A phenylalanine on one of the target's helices is the landmark of this site, lying where the helices meet a sheet and its flanking loops. The target is a YchJ-like middle NTF2-like domain-containing protein from Chlamydiota, possibly just one domain of it, and the binder is a nanobody of 113 residues. Every structure and binding effect described here comes from prediction, not measurement.

Target sequence: MSCSCHSEKPYEKCCAPYHAGTLLPPTASALMRSRYSGYALGKVDYILDTTHPDHPDNRIPIAQRRKQIEAFCQQTRFEGLEILSSEDGEPYSYVIFRAILSQNGVDGSFTERSQFAKVKGRWLYLKGERPNVSHGSTRGDE

Starting nanobody: QVQLQESGGGLVQPGGSLRLSCAASGTDRIIFNMGWYRQAPGKERELVASIYPFGSIDYAESVEGRFTISRDNVKNTLYLQMNSLKPEDTAMYYCRDEDTDSWGQGTQVTVSS

The predicted pose of the binder on its target:
Amino acid sequence: MSCSCHSEKPYEKCCAPYHAGTLLPPTASALMRSRYSGYALGKVDYILDTTHPDHPDNRIPIAQRRKQIEAFCQQTRFEGLEILSSEDGEPYSYVIFRAILSQNGVDGSFTERSQFAKVKGRWLYLKGERPNVSHGSTRGDE
Amino acid sequence: QVQLQESGGGLVQPGGSLRLSCAASGTDRIIFNMGWYRQAPGKERELVASIYPFGSIDYAESVEGRFTISRDNVKNTLYLQMNSLKPEDTAMYYCRDEDTDSWGQGTQVTVSS
């Protein structure tokens, strides 16, 4: 079956090794795809395990975060994913993507510029940013 | 044609609390990528808090720990709970749909000693 990350590859040859933990995603883009298919397949622990420790959501008690992710996965149909660009670097990489999804038949598609950080050889999701921001930051250090 | 309407602003003493609401209408789409911005007189509009569909939340450093953003996807309504308000929080507060670059008309928050 085609992978839920919409790469057009079979799941077993796309995101399955990352979800099973037998391989690490080699790029931020591969991590982003694997998190999208992780949401689609309800891989809640995978989402938690691939979130950077400095992500603001890590201030929320783990049991509450787990319930939030579970609810989102259960309420959402993950219908498509388009990678618009990727900017590879270290320690940070960025991926702009469009998620095509719905809840209860209502369209909720969006575009995000996601920042990823490499920590001890692993890419982790650090935060989402608004698309088309010329500075790439919301902290006002311009 | 997304239309955003903020409410819940007002005059409050330092240390007080307010809860802002932003109701979205004119769309059949759930809006997952939304934020609150504010503009004090004579200053540029600045980000206060953003919420993203995968559970990511970003706060301006000046409000972290005091403000809480949340959303009701069924009502298509964005909220900002503002606690421990300070005079420097005085501003017009706007909600924004980041995907369509749509803004509300704003709601005034005034924190006065």

Residues are numbered sequentially along each chain, not by an antibody scheme. Each step mutates the baseline, meaning the best design so far.

## Step 1: p.Tyr52Phe

The binder is changed by p.Tyr52Phe in CDR2. The starting design cannot be placed reliably on the target, so we cannot say what Tyr52 touches. The predicted result is stronger binding, and this becomes the baseline. A definite pose emerges, with Phe52 against the target's Gly128, Glu129 and Arg130. Only a hydroxyl has gone, so perhaps that group is awkward to accommodate against this strand.

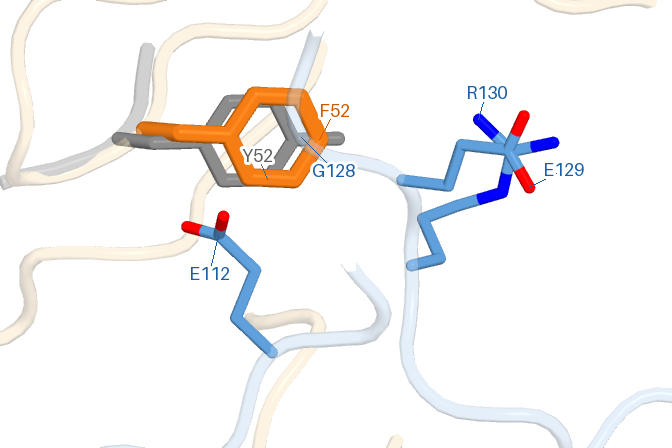
The p.Tyr52Phe mutation near the target's Gly128, Glu129 and Arg130, with the old side chain gray, the new one orange and target residues blue. Each close-up shows one of several predicted models, with close polar atoms joined by dashes; the description keeps to bonds found in a majority of the models.

## Step 2: p.Ile30Lys

In CDR1, Ile30 rests on the target's Gln103 and Val106 and forms a backbone-to-backbone hydrogen bond with its Asp107. Given p.Ile30Lys, the binder is predicted to bind less well, so the baseline stands. The variant has no dependable pose. A flexible, charged lysine is probably a poor substitute for a compact hydrophobic group against this loop.

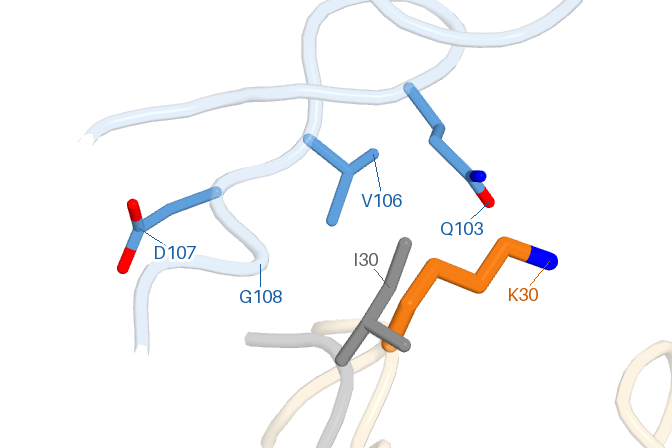
The p.Ile30Lys mutation beside the target's Gln103, Val106 and Asp107.

## Step 3: p.Phe52Ser and p.Ser56Phe

These mutations move a ring along CDR2. Phe52 lies on target residues 128 to 130, while Ser56 hydrogen-bonds to the target's Tyr125 and the backbone of its Gly128. Per the model, the pair probably impairs recognition, and neither is kept. The docking becomes uncertain. Lost packing at 52 or lost hydrogen bonds at 56 could each be responsible.

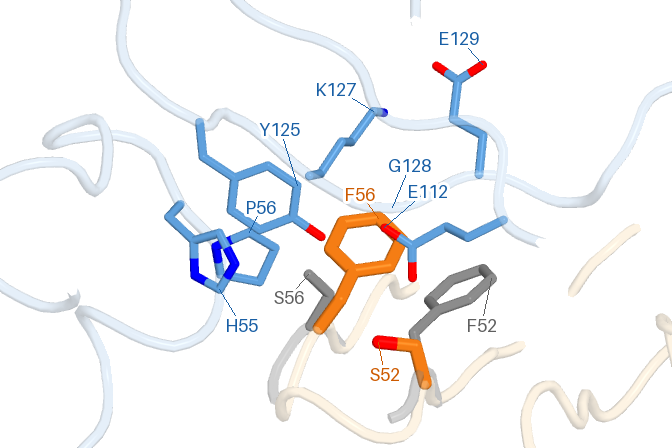
The p.Phe52Ser and p.Ser56Phe variant laid onto the earlier pose, near the target's Tyr125, Gly128 and Glu129.

## Step 4: p.Ile30Ser

Here p.Ile30Ser shortens the side chain that sits on the target's Gln103 and Val106. The variant is a weaker predicted binder than the baseline and is dropped. Again no pose is trustworthy. Serine could in principle keep the backbone bond, so this arrangement seems to depend on the isoleucine's nonpolar contact.

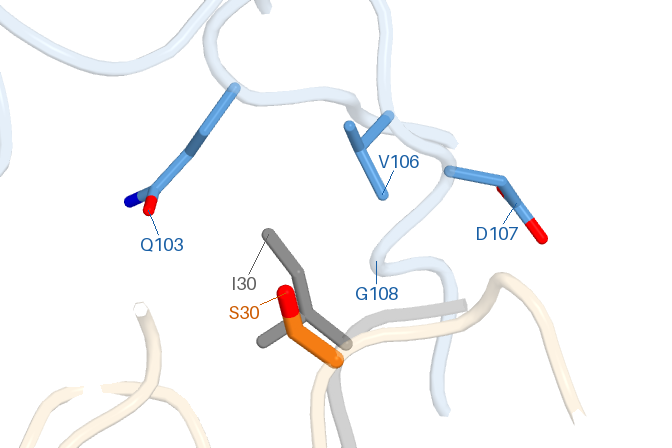
The p.Ile30Ser variant laid onto the earlier pose, beside the target's Gln103, Val106 and Asp107.

## Step 5: p.Ser56Tyr

The binder now takes p.Ser56Tyr alone, replacing the serine bonded to the target's Tyr125 and Gly128. Modelled binding suffers, and Ser56 stays. The complex is no longer well defined. Tyrosine keeps a hydroxyl but holds it much farther out, on a rigid ring that probably fits poorly here.

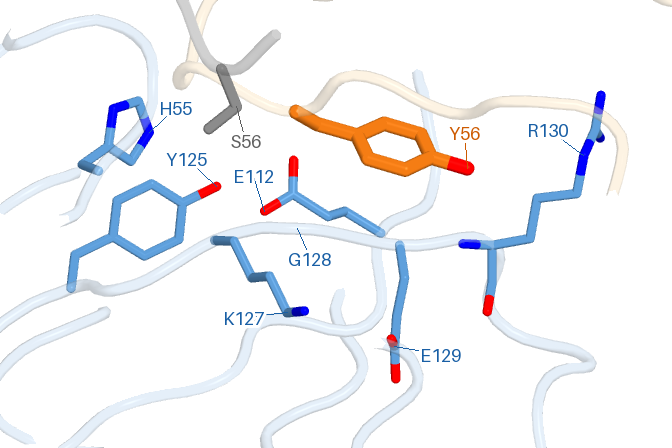
The p.Ser56Tyr mutation near the target's Glu112, Tyr125 and Gly128.

## Step 6: p.Phe54Leu

Phe54 of CDR2 sits in an aromatic pocket formed by the target's Tyr36, Tyr39, Phe72, Phe97 and Phe110. With p.Phe54Leu, the binder is expected to bind worse, so the phenylalanine remains. The variant finds no convincing placement. Leucine is hydrophobic too, which suggests that the pocket needs the size and flat face of a ring.

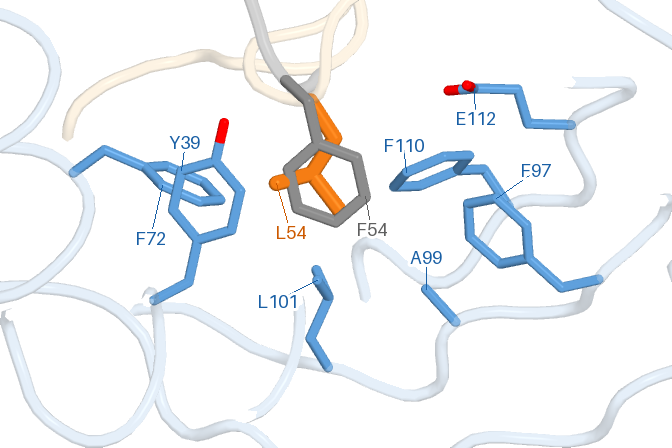
The p.Phe54Leu mutation among the target's Tyr39, Phe72, Phe97 and Phe110.

## Step 7: p.Asp101Gln

Next is p.Asp101Gln in CDR3, where the aspartate only grazes the target's Thr138. The model suggests that recognition is left intact, and the baseline is unchanged. Gln101 makes no consistent contact with the target. The position is probably too peripheral for its charge to matter.

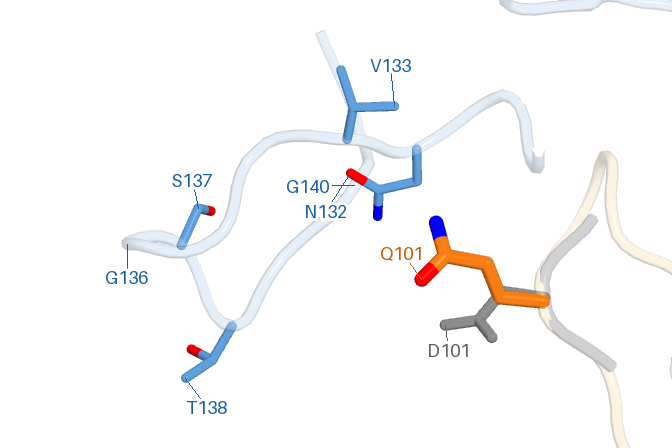
The p.Asp101Gln mutation near the target's Ser137, Thr138 and Gly140.

## Step 8: p.Ile57Arg

The binder's Ile57 just brushes the target's Pro56 and Asp57. The p.Ile57Arg variant is a stronger predicted binder and becomes the baseline. Arg57 lies against Pro56 and forms a salt bridge with Asp57, plausibly turning an idle position into a useful one.

The pose also shifts, so the bridge may not be the whole explanation. The binder's Arg29 now contacts the target's Gln103 and Val106. Its Ile30 leaves Val106 and Asp107 and reaches Gln75, and its Asn33 loses a hydrogen bond to the backbone of the target's Thr111.

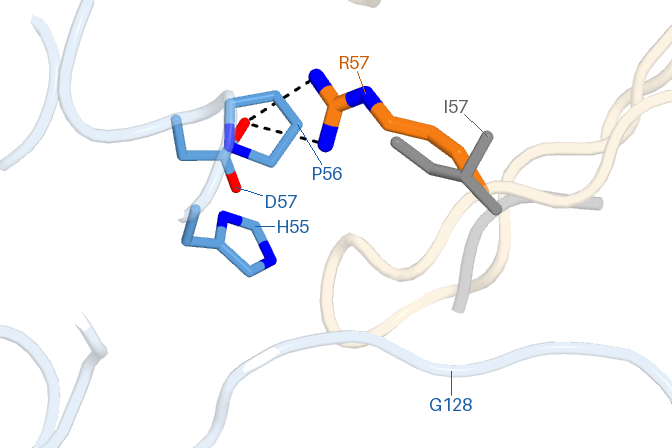
The p.Ile57Arg mutation by the target's Pro56 and Asp57, with the old binder laid onto the new pose.

## Step 9: p.Asn33Ser and p.Gly55Leu

Asn33 in CDR1 hydrogen-bonds to the backbone of the target's Gly108, and Gly55 in CDR2 skims its His55 and Asp57. The binder receives p.Asn33Ser and p.Gly55Leu together. What follows is a large predicted loss of binding, and both are discarded. No reliable pose remains. Serine may be too short for the bond, or leucine may crowd the turn beside the binder's Phe54; the pair cannot tell us which.

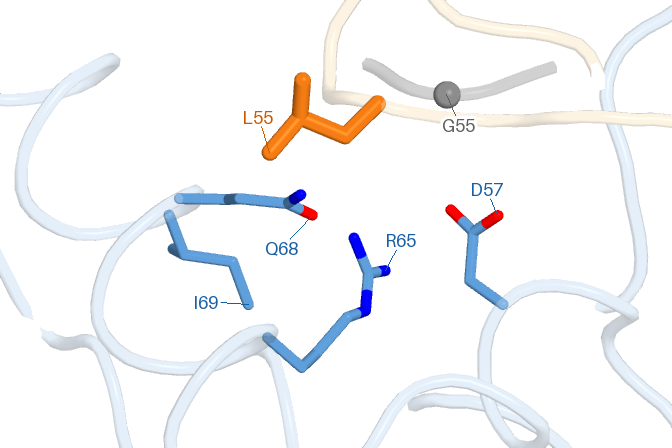
The p.Gly55Leu mutation near the target's Asp57, Arg65 and Gln68.

## Step 10: p.Phe54Met and p.Asp99Gln

Phe54 fills the aromatic pocket, which in this pose includes the target's Phe78, while Asp99 of CDR3 lightly touches target residues 106 to 108. Given p.Phe54Met and p.Asp99Gln, the binder is predicted to bind far worse, so the baseline holds.

Met54 keeps the target's Tyr39, Phe72 and Phe110 but loses Tyr36, Phe78 and Phe97. Gln99 settles more closely on residues 106 to 108, while the binder's Phe32 loses the target's Thr76 and its Asn33 loses the bond to Gly108. An underfilled pocket would agree with step 6, although the glutamine may share the blame.

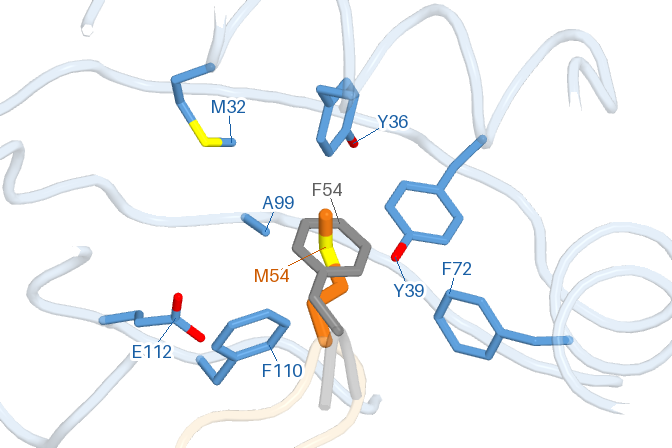
The p.Phe54Met mutation among the target's Tyr36, Tyr39, Phe72 and Phe110.

## Step 11: p.Ile30Ser in the shifted pose

Ile30 now contacts the target's Ala71, Gln75 and Gln103, with a backbone hydrogen bond to the last. Per the model, p.Ile30Ser probably leaves recognition as it is, and it is not adopted. Ser30 retains only a glancing contact with Gln103. The mutation that hurt in step 4 is thus tolerated, perhaps because the two arginines, Arg29 and Arg57, now help hold the binder in place.

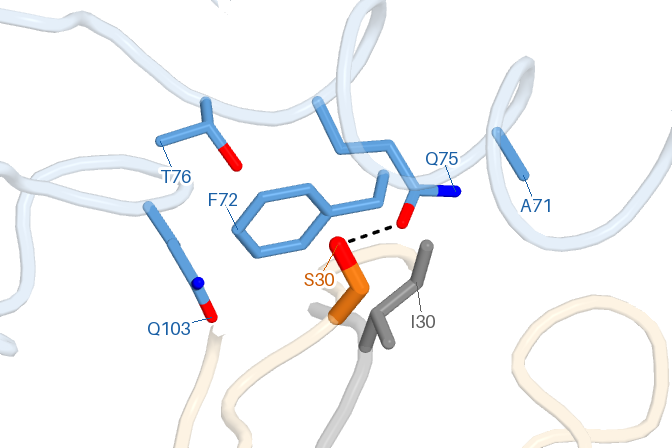
The p.Ile30Ser mutation near the target's Ala71, Gln75 and Gln103.

## Step 12: p.Pro53Ile and p.Arg57Ile

Pro53 of CDR2 contacts the target's Phe72, Leu101 and Phe110, and Arg57 holds its salt bridge. The variant with p.Pro53Ile and p.Arg57Ile is about level with the baseline in predicted binding, so the baseline stays.

Ile53 keeps Phe72 and Phe110, while Ile57 hardly reaches Pro56. The pose moves again: the binder's Ile30 regains the target's Val106 and Asp107, its Asn33 meets Phe110, and its Arg29 lets go of the loop. These exchanges may offset the lost bridge, which is evidently dispensable in this combination.

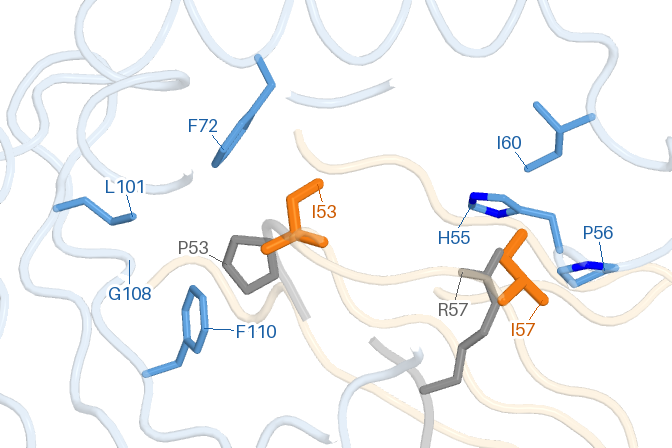
The p.Pro53Ile and p.Arg57Ile mutations near the target's Pro56, Phe72, Leu101 and Phe110.

## Step 13: p.Ser56Arg

In the current pose, Ser56 hydrogen-bonds to the target's Glu112 and rests on its Gly128. The binder is changed by p.Ser56Arg. Predicted binding improves greatly, giving a new baseline.

Arg56 extends along the target's Glu112, Gly128, Glu129 and Arg130. It hydrogen-bonds to the backbone of Thr111, bonds to Glu112 through its own backbone, and forms a salt bridge with Asp141. The binder's Asp58 replaces its Phe52 against Arg130, its Phe32 gains the target's Ser102, and the backbone of its Phe54 bonds to Tyr125. A long, flexible cation probably suits this acidic surface well enough to outweigh the like charge of Arg130.

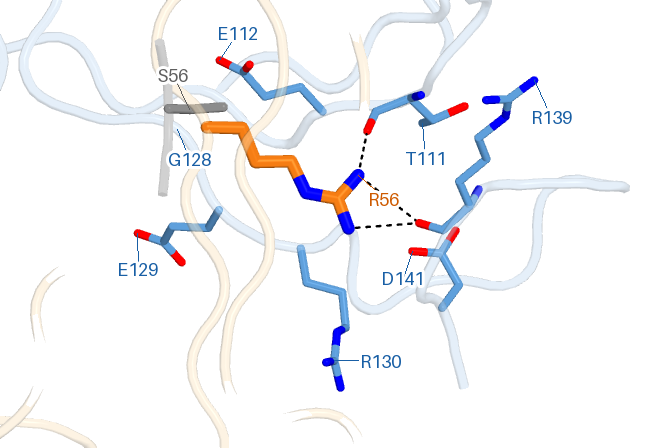
The p.Ser56Arg mutation among the target's Thr111, Glu112, Glu129, Arg130 and Asp141.

## Step 14: p.Ile30Ser and p.Phe32Leu

Ile30 contacts the target's Ala71, Gln75 and Gln103, while Phe32 spans its Phe72, Thr76, residues 101 to 103 and Gly108. With p.Ile30Ser and p.Phe32Leu, the binder is expected to bind better, and both are carried forward.

Ser30 now lies on the target's Val106, and Leu32 gives up Phe72 and Thr76 but keeps the rest. The binder's Arg29 and Ile31 make backbone hydrogen bonds to the target's Asn104 and Gln103 respectively, and framework Asn73 reaches Phe72. Arg29 loses its packing on the loop, and the binder's Phe52 leaves Phe110. Smaller side chains may let CDR1 seat its backbone more snugly, though neither mutation is tested alone on this baseline.

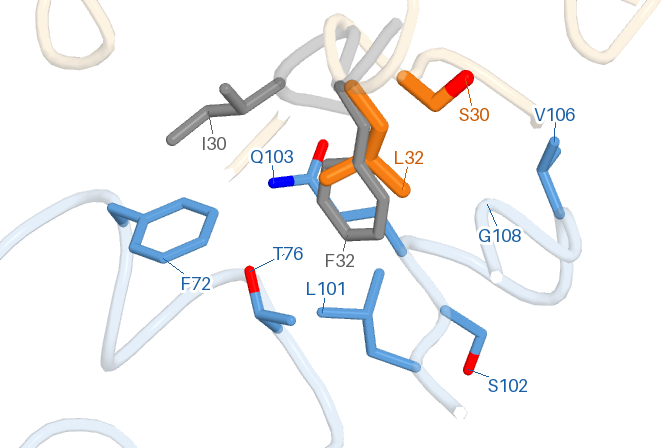
The p.Ile30Ser and p.Phe32Leu mutations near the target's Phe72, Leu101, Gln103 and Val106.

## Step 15: p.Arg56Asp

Arg56 now lies along the target's Glu112 and residues 128 to 130, without the Asp141 bridge. Per the model, p.Arg56Asp probably impairs recognition severely, and the arginine is kept. The pose can no longer be trusted. Aspartate removes the like charge next to Arg130, but it likely loses the long packing surface and is repelled by Glu112 and Glu129.

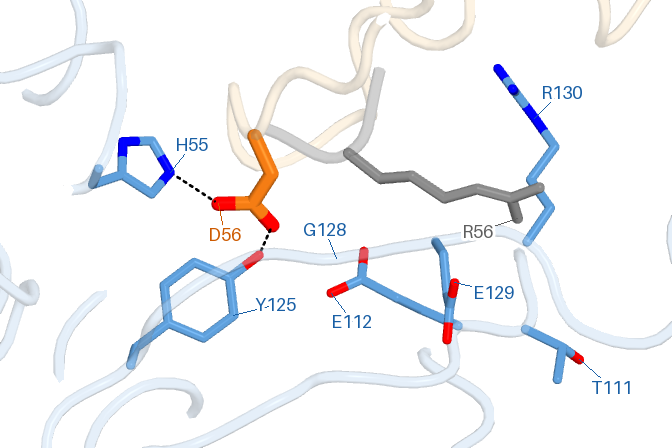
The p.Arg56Asp mutation near the target's Glu112, Glu129 and Arg130.

## What the target wants

The best design comes from step 14 and carries p.Ile30Ser, p.Phe32Leu, p.Tyr52Phe, p.Ser56Arg and p.Ile57Arg. It has a confidently modelled interface and is predicted to bind far better than the start.

Final nanobody: QVQLQESGGGLVQPGGSLRLSCAASGTDRSILNMGWYRQAPGKERELVASIFPFGRRDYAESVEGRFTISRDNVKNTLYLQMNSLKPEDTAMYYCRDEDTDSWGQGTQVTVSS

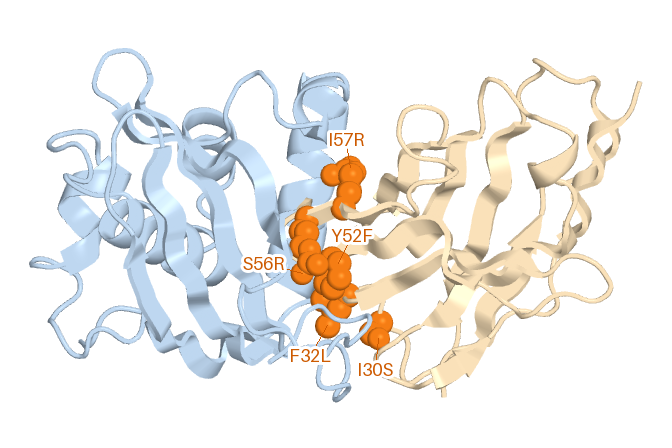
The whole final complex, with the target pale blue, the binder pale orange and the side chains that differ from the start as orange spheres.

The predictions favor an interface built on CDR2. Binder position 54 wants phenylalanine in the aromatic pocket, with a nonpolar neighbor at 53, and position 52 prefers phenylalanine to tyrosine. Position 56 wants arginine along the acidic strands. Arginine at 57 pairs usefully with the target's Asp57, though it is not indispensable.

In CDR1, the predictions favor serine at 30 together with leucine at 32, and backbone bonds to the target's Gln103 and Asn104. Further support appears to come from the binder's Asp58 and Asp99, paired with the target's Arg130 and Arg139, and from framework residues on the helix around Phe72.

The choices to avoid, as modelled, are leucine or probably methionine at 54, aspartate or a ring at 56, lysine at 30, and serine at 33 combined with leucine at 55. Some of these verdicts may depend on the pose, as position 30 shows, so a mutation can be worth revisiting once the binder has shifted.